An aspartate sets its negative charge at the edge of a patch of leucine, alanine and isoleucines on the target, an exosome subunit from Methanococcus aeolicus. A 63-residue minibinder lies across this site. The structures here are computed, so every effect on binding is a prediction and none is a measurement.

Target sequence: MNIKLNNITISSIAHITEDEDKVLSSMAYFIPPEIDDDDINISTIDTEGCFGNPIRIHEIVLTKKPAKKTFKRIMDLLKRDERNVNKLKNDISTRIEKGKIYLRFDKQLACVGKCKLVDGDDVVRIVLGFNVYATKEKEEAVKETILNELDNWDFSVIEKK

Starting binder sequence: SLERARRALSPEQFEAYAQARLVLIMKRKAEGGGPITAEEAEAFLEEFAERFKRDPSLPFPRR

In silico complex, binder last:
């Protein structure tokens, strides 16, 4: 199956009453520290929420080699806790749309270095964007790619049990 | 540099430092600033090391 990671988008909403450093820290948790400063492309928008309350939206887009490294880190973080892996395997189809998979992580836990896959709004949102070639079944290709990564299967090291 | 920090810190301390450094970079860029200088990075590493001696539960000031 011909599929390639194109980009990763990491975003979070900072309410005016929140500690901005903690919000940025929750996003940074998912980014490998060896990423070159020049490869961090952040955009920030000040706007209003549903009730006119001031909010700030941070968005980081990663492409190319930085995206590949970040994908590996996100998968590694998920695999550290079987509960995250089981949750993702159970509901993965609800998170995929065409060539993209949408993940949400507890923002408060991320800022203290803990990875918890959740459903909700107080989150770090991560979108993995794939280019899918030579097939019409884009969602199945994304699903298979993620599930294979979660199982950590390495075809170069084969051990029959 | 990150390599100097990696040699000076334990793996756990390094992870905390590297994430804090990344936050510094992100904040600088969100405000429209330029890259951090080598002098700034060195000062940040020294400050981080001092804070960690006083409170090993960091990397973050608040939880």
């Amino acid at each position: 199956m011909n599929i390639k990671l194109n980009n990763i988008t990491i975003s979070s909403i900072a309410h005016i009453t929140e500690d901005e450093d903690k919000v940025l820290s929750s996003m940074a948790y998912f980014i490998p520290p060896e990423i070159d400063d020049d490869d961090i492309n952040i955009s920030t928008i000040d706007t209003e929420g549903c009730f006119g309350n001031p909010i700030r939206i941070h968005e980081i887009v990663l492409t190319k080699k930085p995206a590949k490294k970040t994908f590996k880190r996100i998968m590694d973080l998920l695999k550290r806790d079987e509960r995250n892996v089981n949750k993702l395997k159970n509901d993965i189809s609800t998170r995929i749309e065409k060539g993209k998979i949408y993940l949400r992580f507890d923002k408060q836990l991320a800022c203290v270095g803990k990875c918890k896959l959740v459903d909700g709004d107080d989150v770090v949102r991560i979108v993995l964007g794939f280019n899918v070639y030579a097939t019409k079944e884009k969602e199945e290709a994304v699903k298979e790619t993620i599930l294979n990564e979660l199982d950590n299967w390495d075809f170069s090291v084969i051990e029959k049990k | 540099s990150l390599e100097r920090a990696r040699r000076a810190l334990s793996p756990e301390q390094f992870e905390a430092y590297a994430q804090a450094r990344l936050v510094l970079i992100m904040k600088r860029k969100a405000e429209g600033g330029g890259p951090i200088t080598a002098e700034e990075a060195e000062a940040f590493l020294e400050e981080f090391a001092e804070r960690f001696k006083r409170d090993p539960s960091l990397p973050f000031p608040r939880r």

The binder's second helix makes most of the contacts. Its L22, V23 and M26 cover the nonpolar patch around target L24, A28 and I40, while its E15, R21 and K27 form salt bridges with target R73, D37 and D21, respectively. Edits always refer to the binder.

The first variant carries A30->M, and predicted binding improves. Alanine, on the second helix, only grazes target I42, T44 and H58. The longer, flexible methionine settles against target L24, I42 and H58, probably burying surface that alanine leaves open. Binder Q19 also gains a hydrogen bond to target S25. The edit is carried forward.

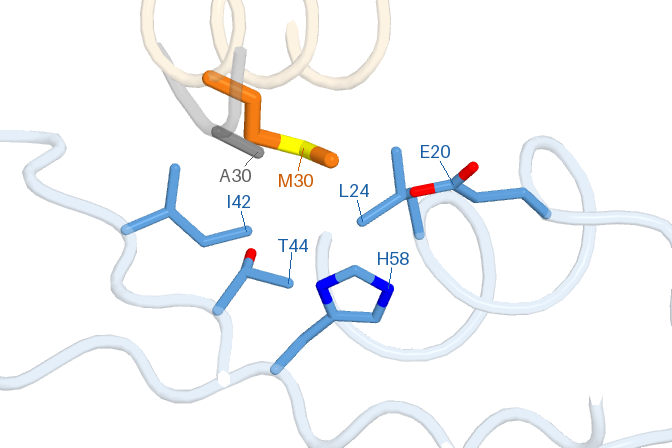
A30->M beside target L24, I42, T44 and H58, with the old side chain in gray, the new one in orange and target residues in blue. Only one of the repeated predictions is pictured each time, with dashes for its possible hydrogen bonds; the text goes by what most predictions agree on, which may be fewer bonds.

Where K27->G/M30->L is made, computed affinity slips. Glycine gives up the salt bridge to target D21 and tends to destabilize a helix. Leucine keeps target L24 and I42 but trades H58 for S43, and binder Q19 loses hydrogen bonds. Either edit could be responsible, and both are dropped.

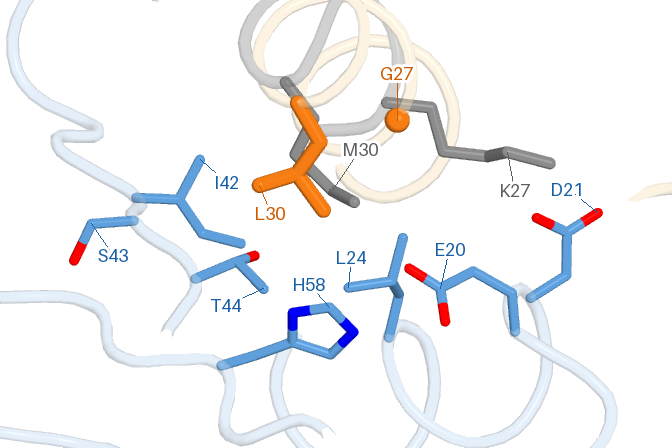
K27->G/M30->L near target D21, L24, I42, S43 and H58.

The variant carrying I36->L matches the best design so far in modeled binding. Both side chains sit in a binder loop and merely brush target D37, so changing the branching has little to act on. Like any edit that only ties, it is not kept.

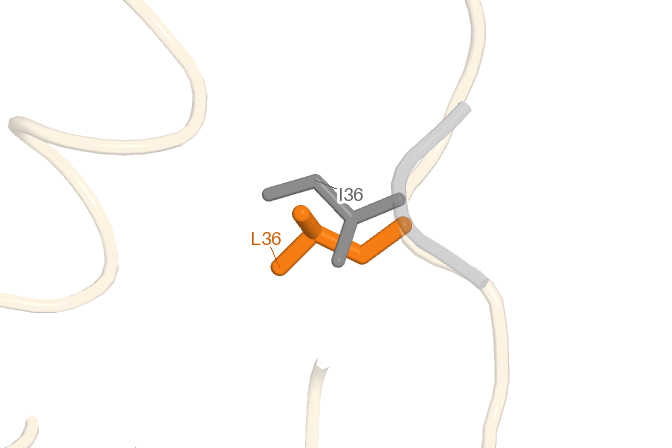
I36->L, with no target residue close enough to draw.

Per the model, L2->V/I25->D probably impairs recognition severely. On the first helix, the shorter valine loses leucine's contact with target P33. On the second, aspartate puts a negative charge beside target D37, where isoleucine rested uncharged. Repulsion is a likely cause, but the edits are not separated, and binder Q19 also loses hydrogen bonds to target S25 and A110. Neither edit stays.

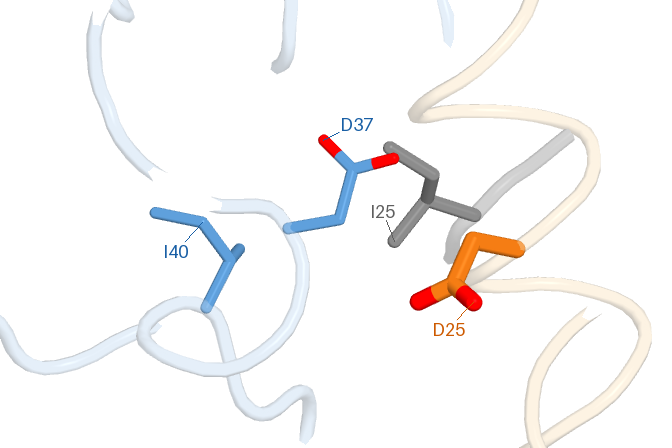
The I25->D edit of L2->V/I25->D, near target D37 and I40.

With I25->Y alone, predicted binding worsens. Tyrosine keeps the contact with target D37 and adds a hydrogen bond to its backbone, but binder L2 leaves target P33 and binder Q19 loses its bonds to target S25. The bulky ring may shift how the binder sits, so a local gain can cost contacts farther away. Isoleucine remains.

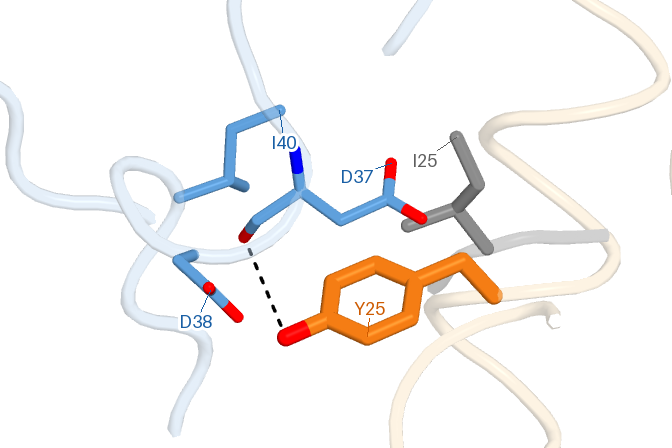
I25->Y near target D37, D38 and I40.

Where L22->T/F60->Y is made, expected affinity climbs. Threonine, on the second helix, keeps leucine's contact with target A28 but no longer reaches I31. In the binder's last loop, phenylalanine had only been skimming target S25, whereas tyrosine lies against V112 and G113. Binder E15 gains a salt bridge to target R80, while binder R21 loses its bridge to D37. Better seating of the loop may help, though neither edit can be credited alone. Both are carried forward.

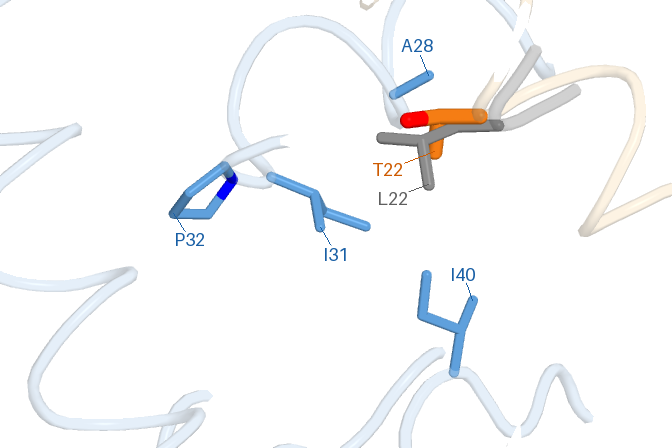
The L22->T edit of L22->T/F60->Y, near target A28, I31, P32 and I40.

Carrying S57->D, the binder is predicted to equal the best design so far. Neither residue at this loop position makes lasting contact with the target, so the added charge seems to go unnoticed. Serine stays.

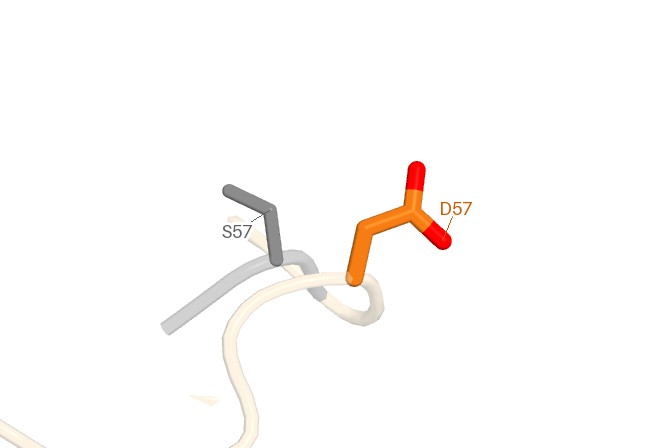
S57->D, with no target residue near enough to show.

In the model, K27->R/E46->D probably leaves recognition intact. Arginine reproduces lysine's salt bridge to target D21 and its contact with L24. Position 46, on the third helix, stays acidic and off the interface. Neither edit is adopted.

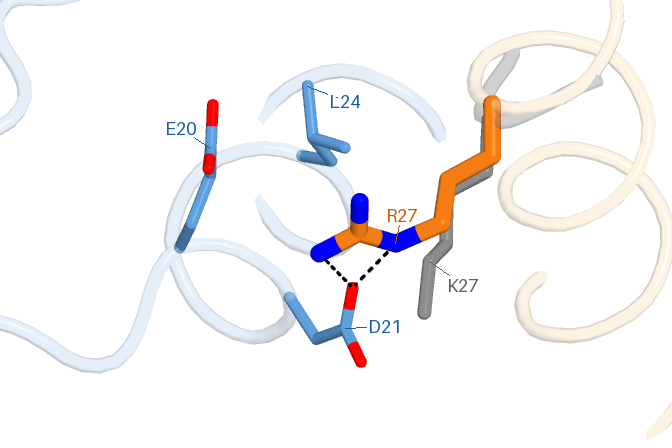
The K27->R edit of K27->R/E46->D, near target E20, D21 and L24.

Next comes L2->H/V23->A, and computed binding holds. Histidine loses target E34 but stays against P33 and hydrogen-bonds to its backbone. Alanine still touches target L24 and S25, as valine did. Elsewhere, binder R21 regains target D37 while binder M30 loses L24 and I42. Gains and losses may cancel, and the pair is not kept.

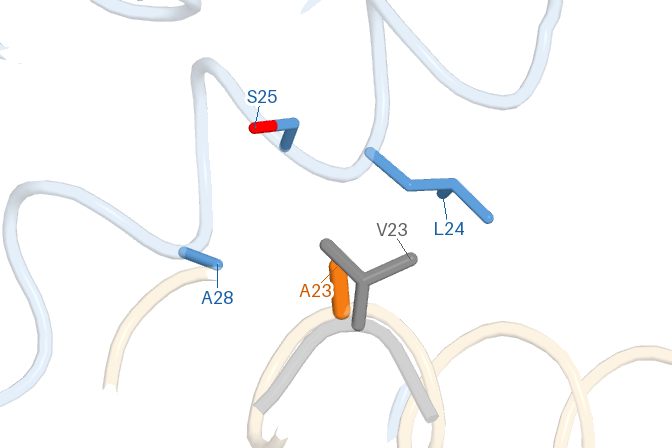
The V23->A edit of L2->H/V23->A, near target L24, S25 and A28.

With E31->A/P59->L, predicted affinity rises. Neither position, one on the second helix and one in the last loop, has steady target contact before or after, so the contacts do not explain the gain. Alanine suits a helix and removing proline frees the backbone, but any such indirect effect is conjecture. Both edits are carried forward.

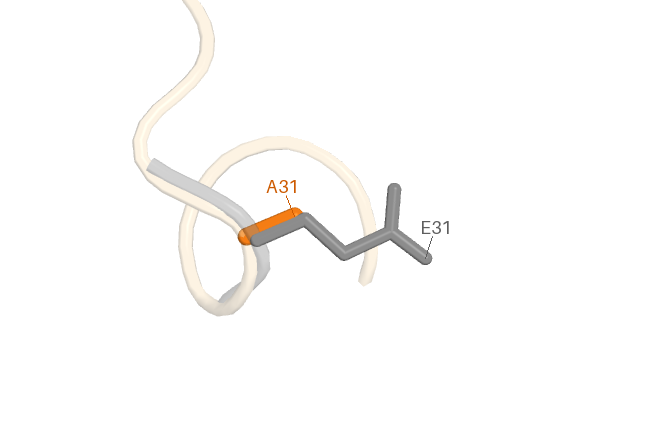
The E31->A edit of E31->A/P59->L, with no target residue close enough to draw.

The variant carrying T22->Y/M26->L underperforms the best design so far in modeled binding. Tyrosine reaches beyond target A28 to I31, P32 and P33 and hydrogen-bonds to the nearby target backbone. Leucine keeps methionine's contacts with target I42 and I60 but loses L24 and A28. The added contacts may not repay a poorly filled patch, or the ring may itself crowd the site. Both edits are dropped.

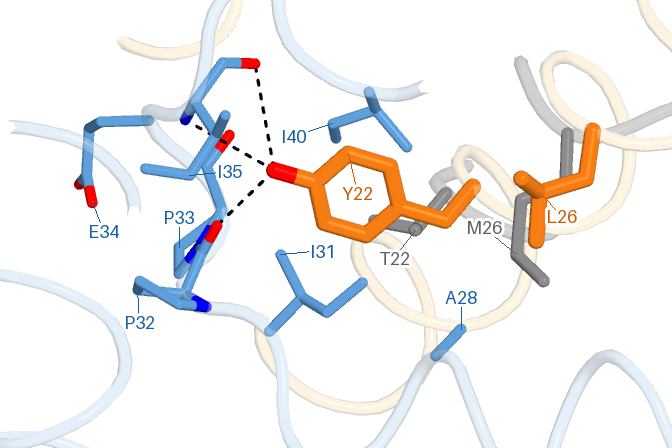
T22->Y/M26->L near target A28, I31, P32, P33, I35 and I40.

Per the model, Q19->L probably impairs recognition greatly. Glutamine, on the second helix, hydrogen-bonds to the backbone of target S25, A110 and C111 and to the S25 side chain, while resting against A28 and Y29. Leucine touches target S25 and Y29 but cannot make those bonds. This lone edit suggests that the amide matters, as it ties together distant stretches of the target chain. Glutamine is retained.

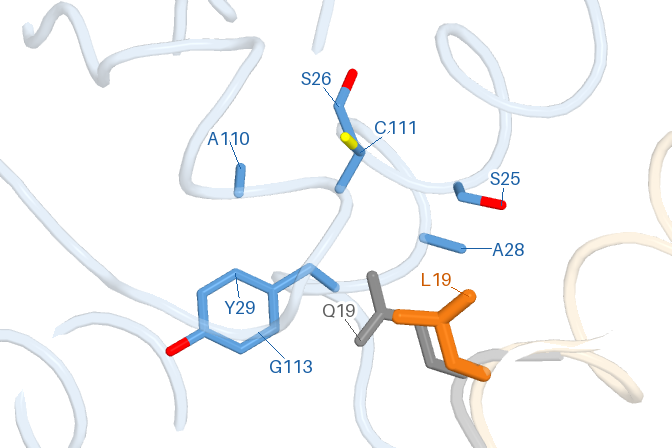
Q19->L near target S25, A28, Y29, A110 and C111.

When K27->R is tried by itself, predicted binding holds. Again the salt bridge to target D21 and the contact with L24 survive, so either long, positive side chain appears to serve. Lysine stays.

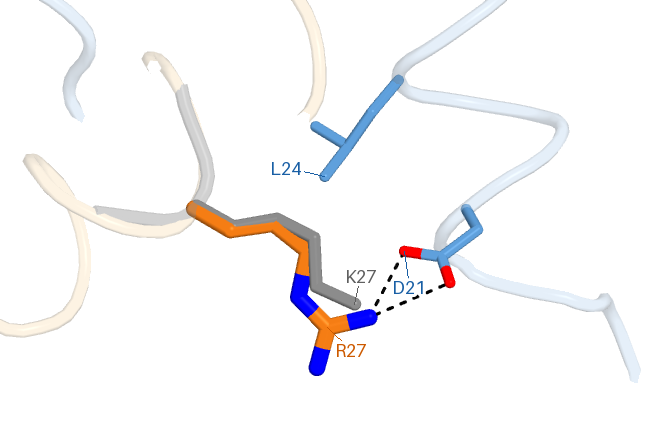
K27->R beside target D21 and L24.

Where M26->K is made, computed affinity falls sharply. Methionine nestles among target L24, A28, I42 and I60. With lysine, the model finds no reliable placement for the binder, so there are no new contacts to read. The likely problem is burying a charge among nonpolar side chains that cannot replace the water around it. Methionine is kept.

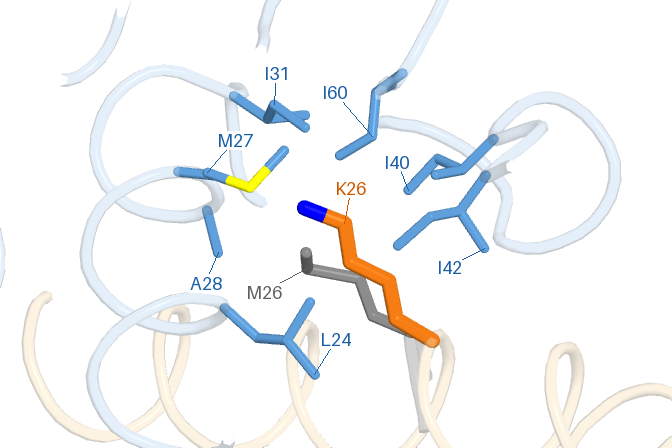
M26->K near target L24, A28, I42 and I60.

With S10->T/I36->L, the binder is expected to match the best design so far. Loop position 10 stays clear of the target. Position 36 now hydrogen-bonds to target D37 through its own backbone, which leucine does as readily as isoleucine. Neither edit is carried forward.

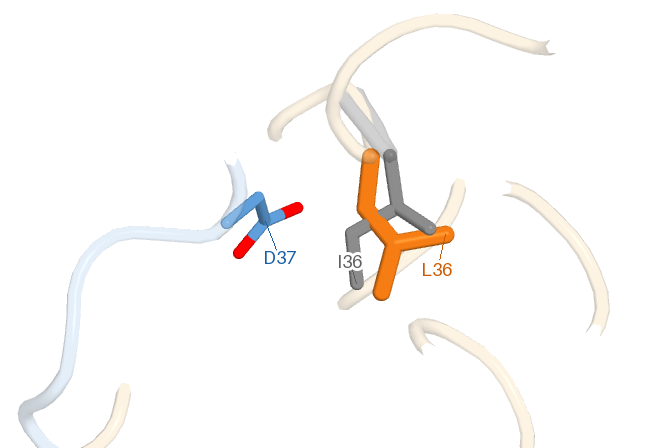
The I36->L edit of S10->T/I36->L, beside target D37.

The model suggests that F14->L/A18->Q probably weakens recognition. Both original residues lean from the second helix onto target P33. Glutamine keeps that contact, but leucine loses it, and binder L2 and R6 part from target E34. Aromatic rings stack well against proline, so losing phenylalanine is a plausible cause, though the larger glutamine may contribute. The pair is dropped.

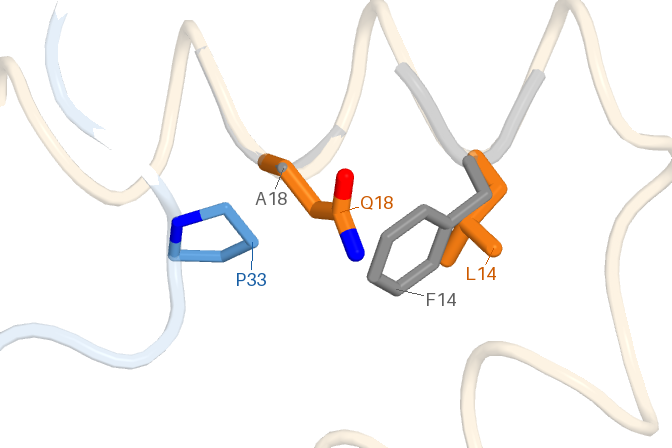
F14->L/A18->Q beside target P33.

The next variant carries Q19->Y/V23->N, and predicted binding worsens greatly. Tyrosine hydrogen-bonds to the backbone of target C111 and G113 but lacks glutamine's bonds to S25 and A110, and binder Y60 loses target G113. Asparagine keeps valine's contacts and adds hydrogen bonds to target S25 and the D21 backbone. As with Q19->L, breaking the glutamine network may be the cost, although asparagine's share is unknown. Neither edit is kept.

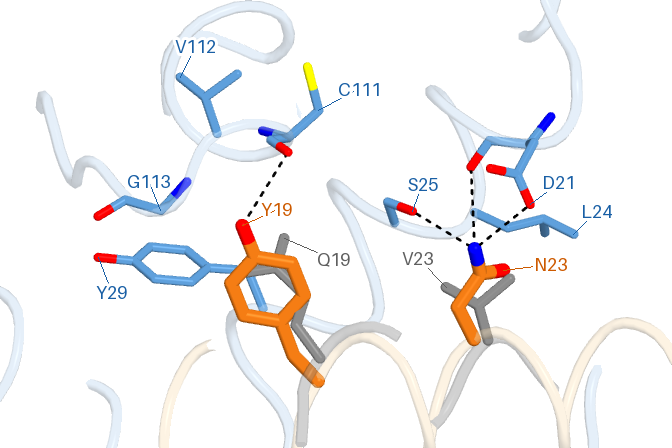
Q19->Y/V23->N near target D21, L24, S25, Y29, C111 and G113.

Where G33->L is made, modeled affinity is preserved. This binder loop position makes no steady target contact with either residue, so the added nonpolar bulk has nothing to cover. Glycine stays.

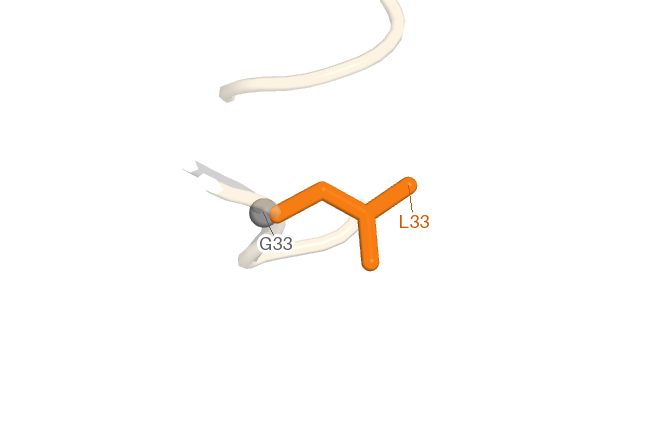
G33->L, with no target residue close enough to draw.

The best design overall carries L22->T/A30->M/E31->A/P59->L/F60->Y. It is predicted to bind far better than the start, and its interface is modeled with confidence.

Final binder sequence: SLERARRALSPEQFEAYAQARTVLIMKRKMAGGGPITAEEAEAFLEEFAERFKRDPSLLYPRR

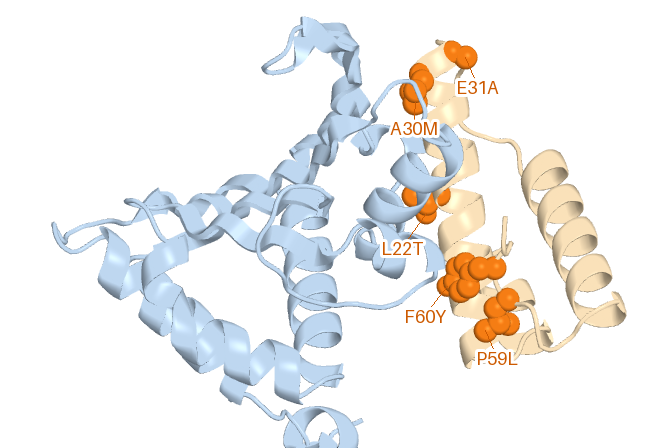
The final complex, with the target in pale blue, the binder in pale orange and side chains that differ from the start as orange spheres.

Against this target, the predictions favor an interface carried by the binder's second helix. They most clearly support glutamine at 19, bonding to target S25, A110 and C111, and long, flexible, nonpolar side chains at 26 and 30, where methionines cover the patch formed by target L24, A28, I42, H58 and I60. Lysine or arginine at 27 pairs with target D21, and isoleucine suits position 25, beside target D37. With less certainty, since they were changed only in pairs, the predictions favor phenylalanine at 14 and alanine at 18 against target P33, threonine at 22, and tyrosine at 60 against target V112 and G113.

They disfavor a positive charge at 26, leucine or tyrosine at 19, tyrosine at 25 and probably an acid there too. Added hydrogen bonds do not ensure better predicted binding when established contacts are lost elsewhere.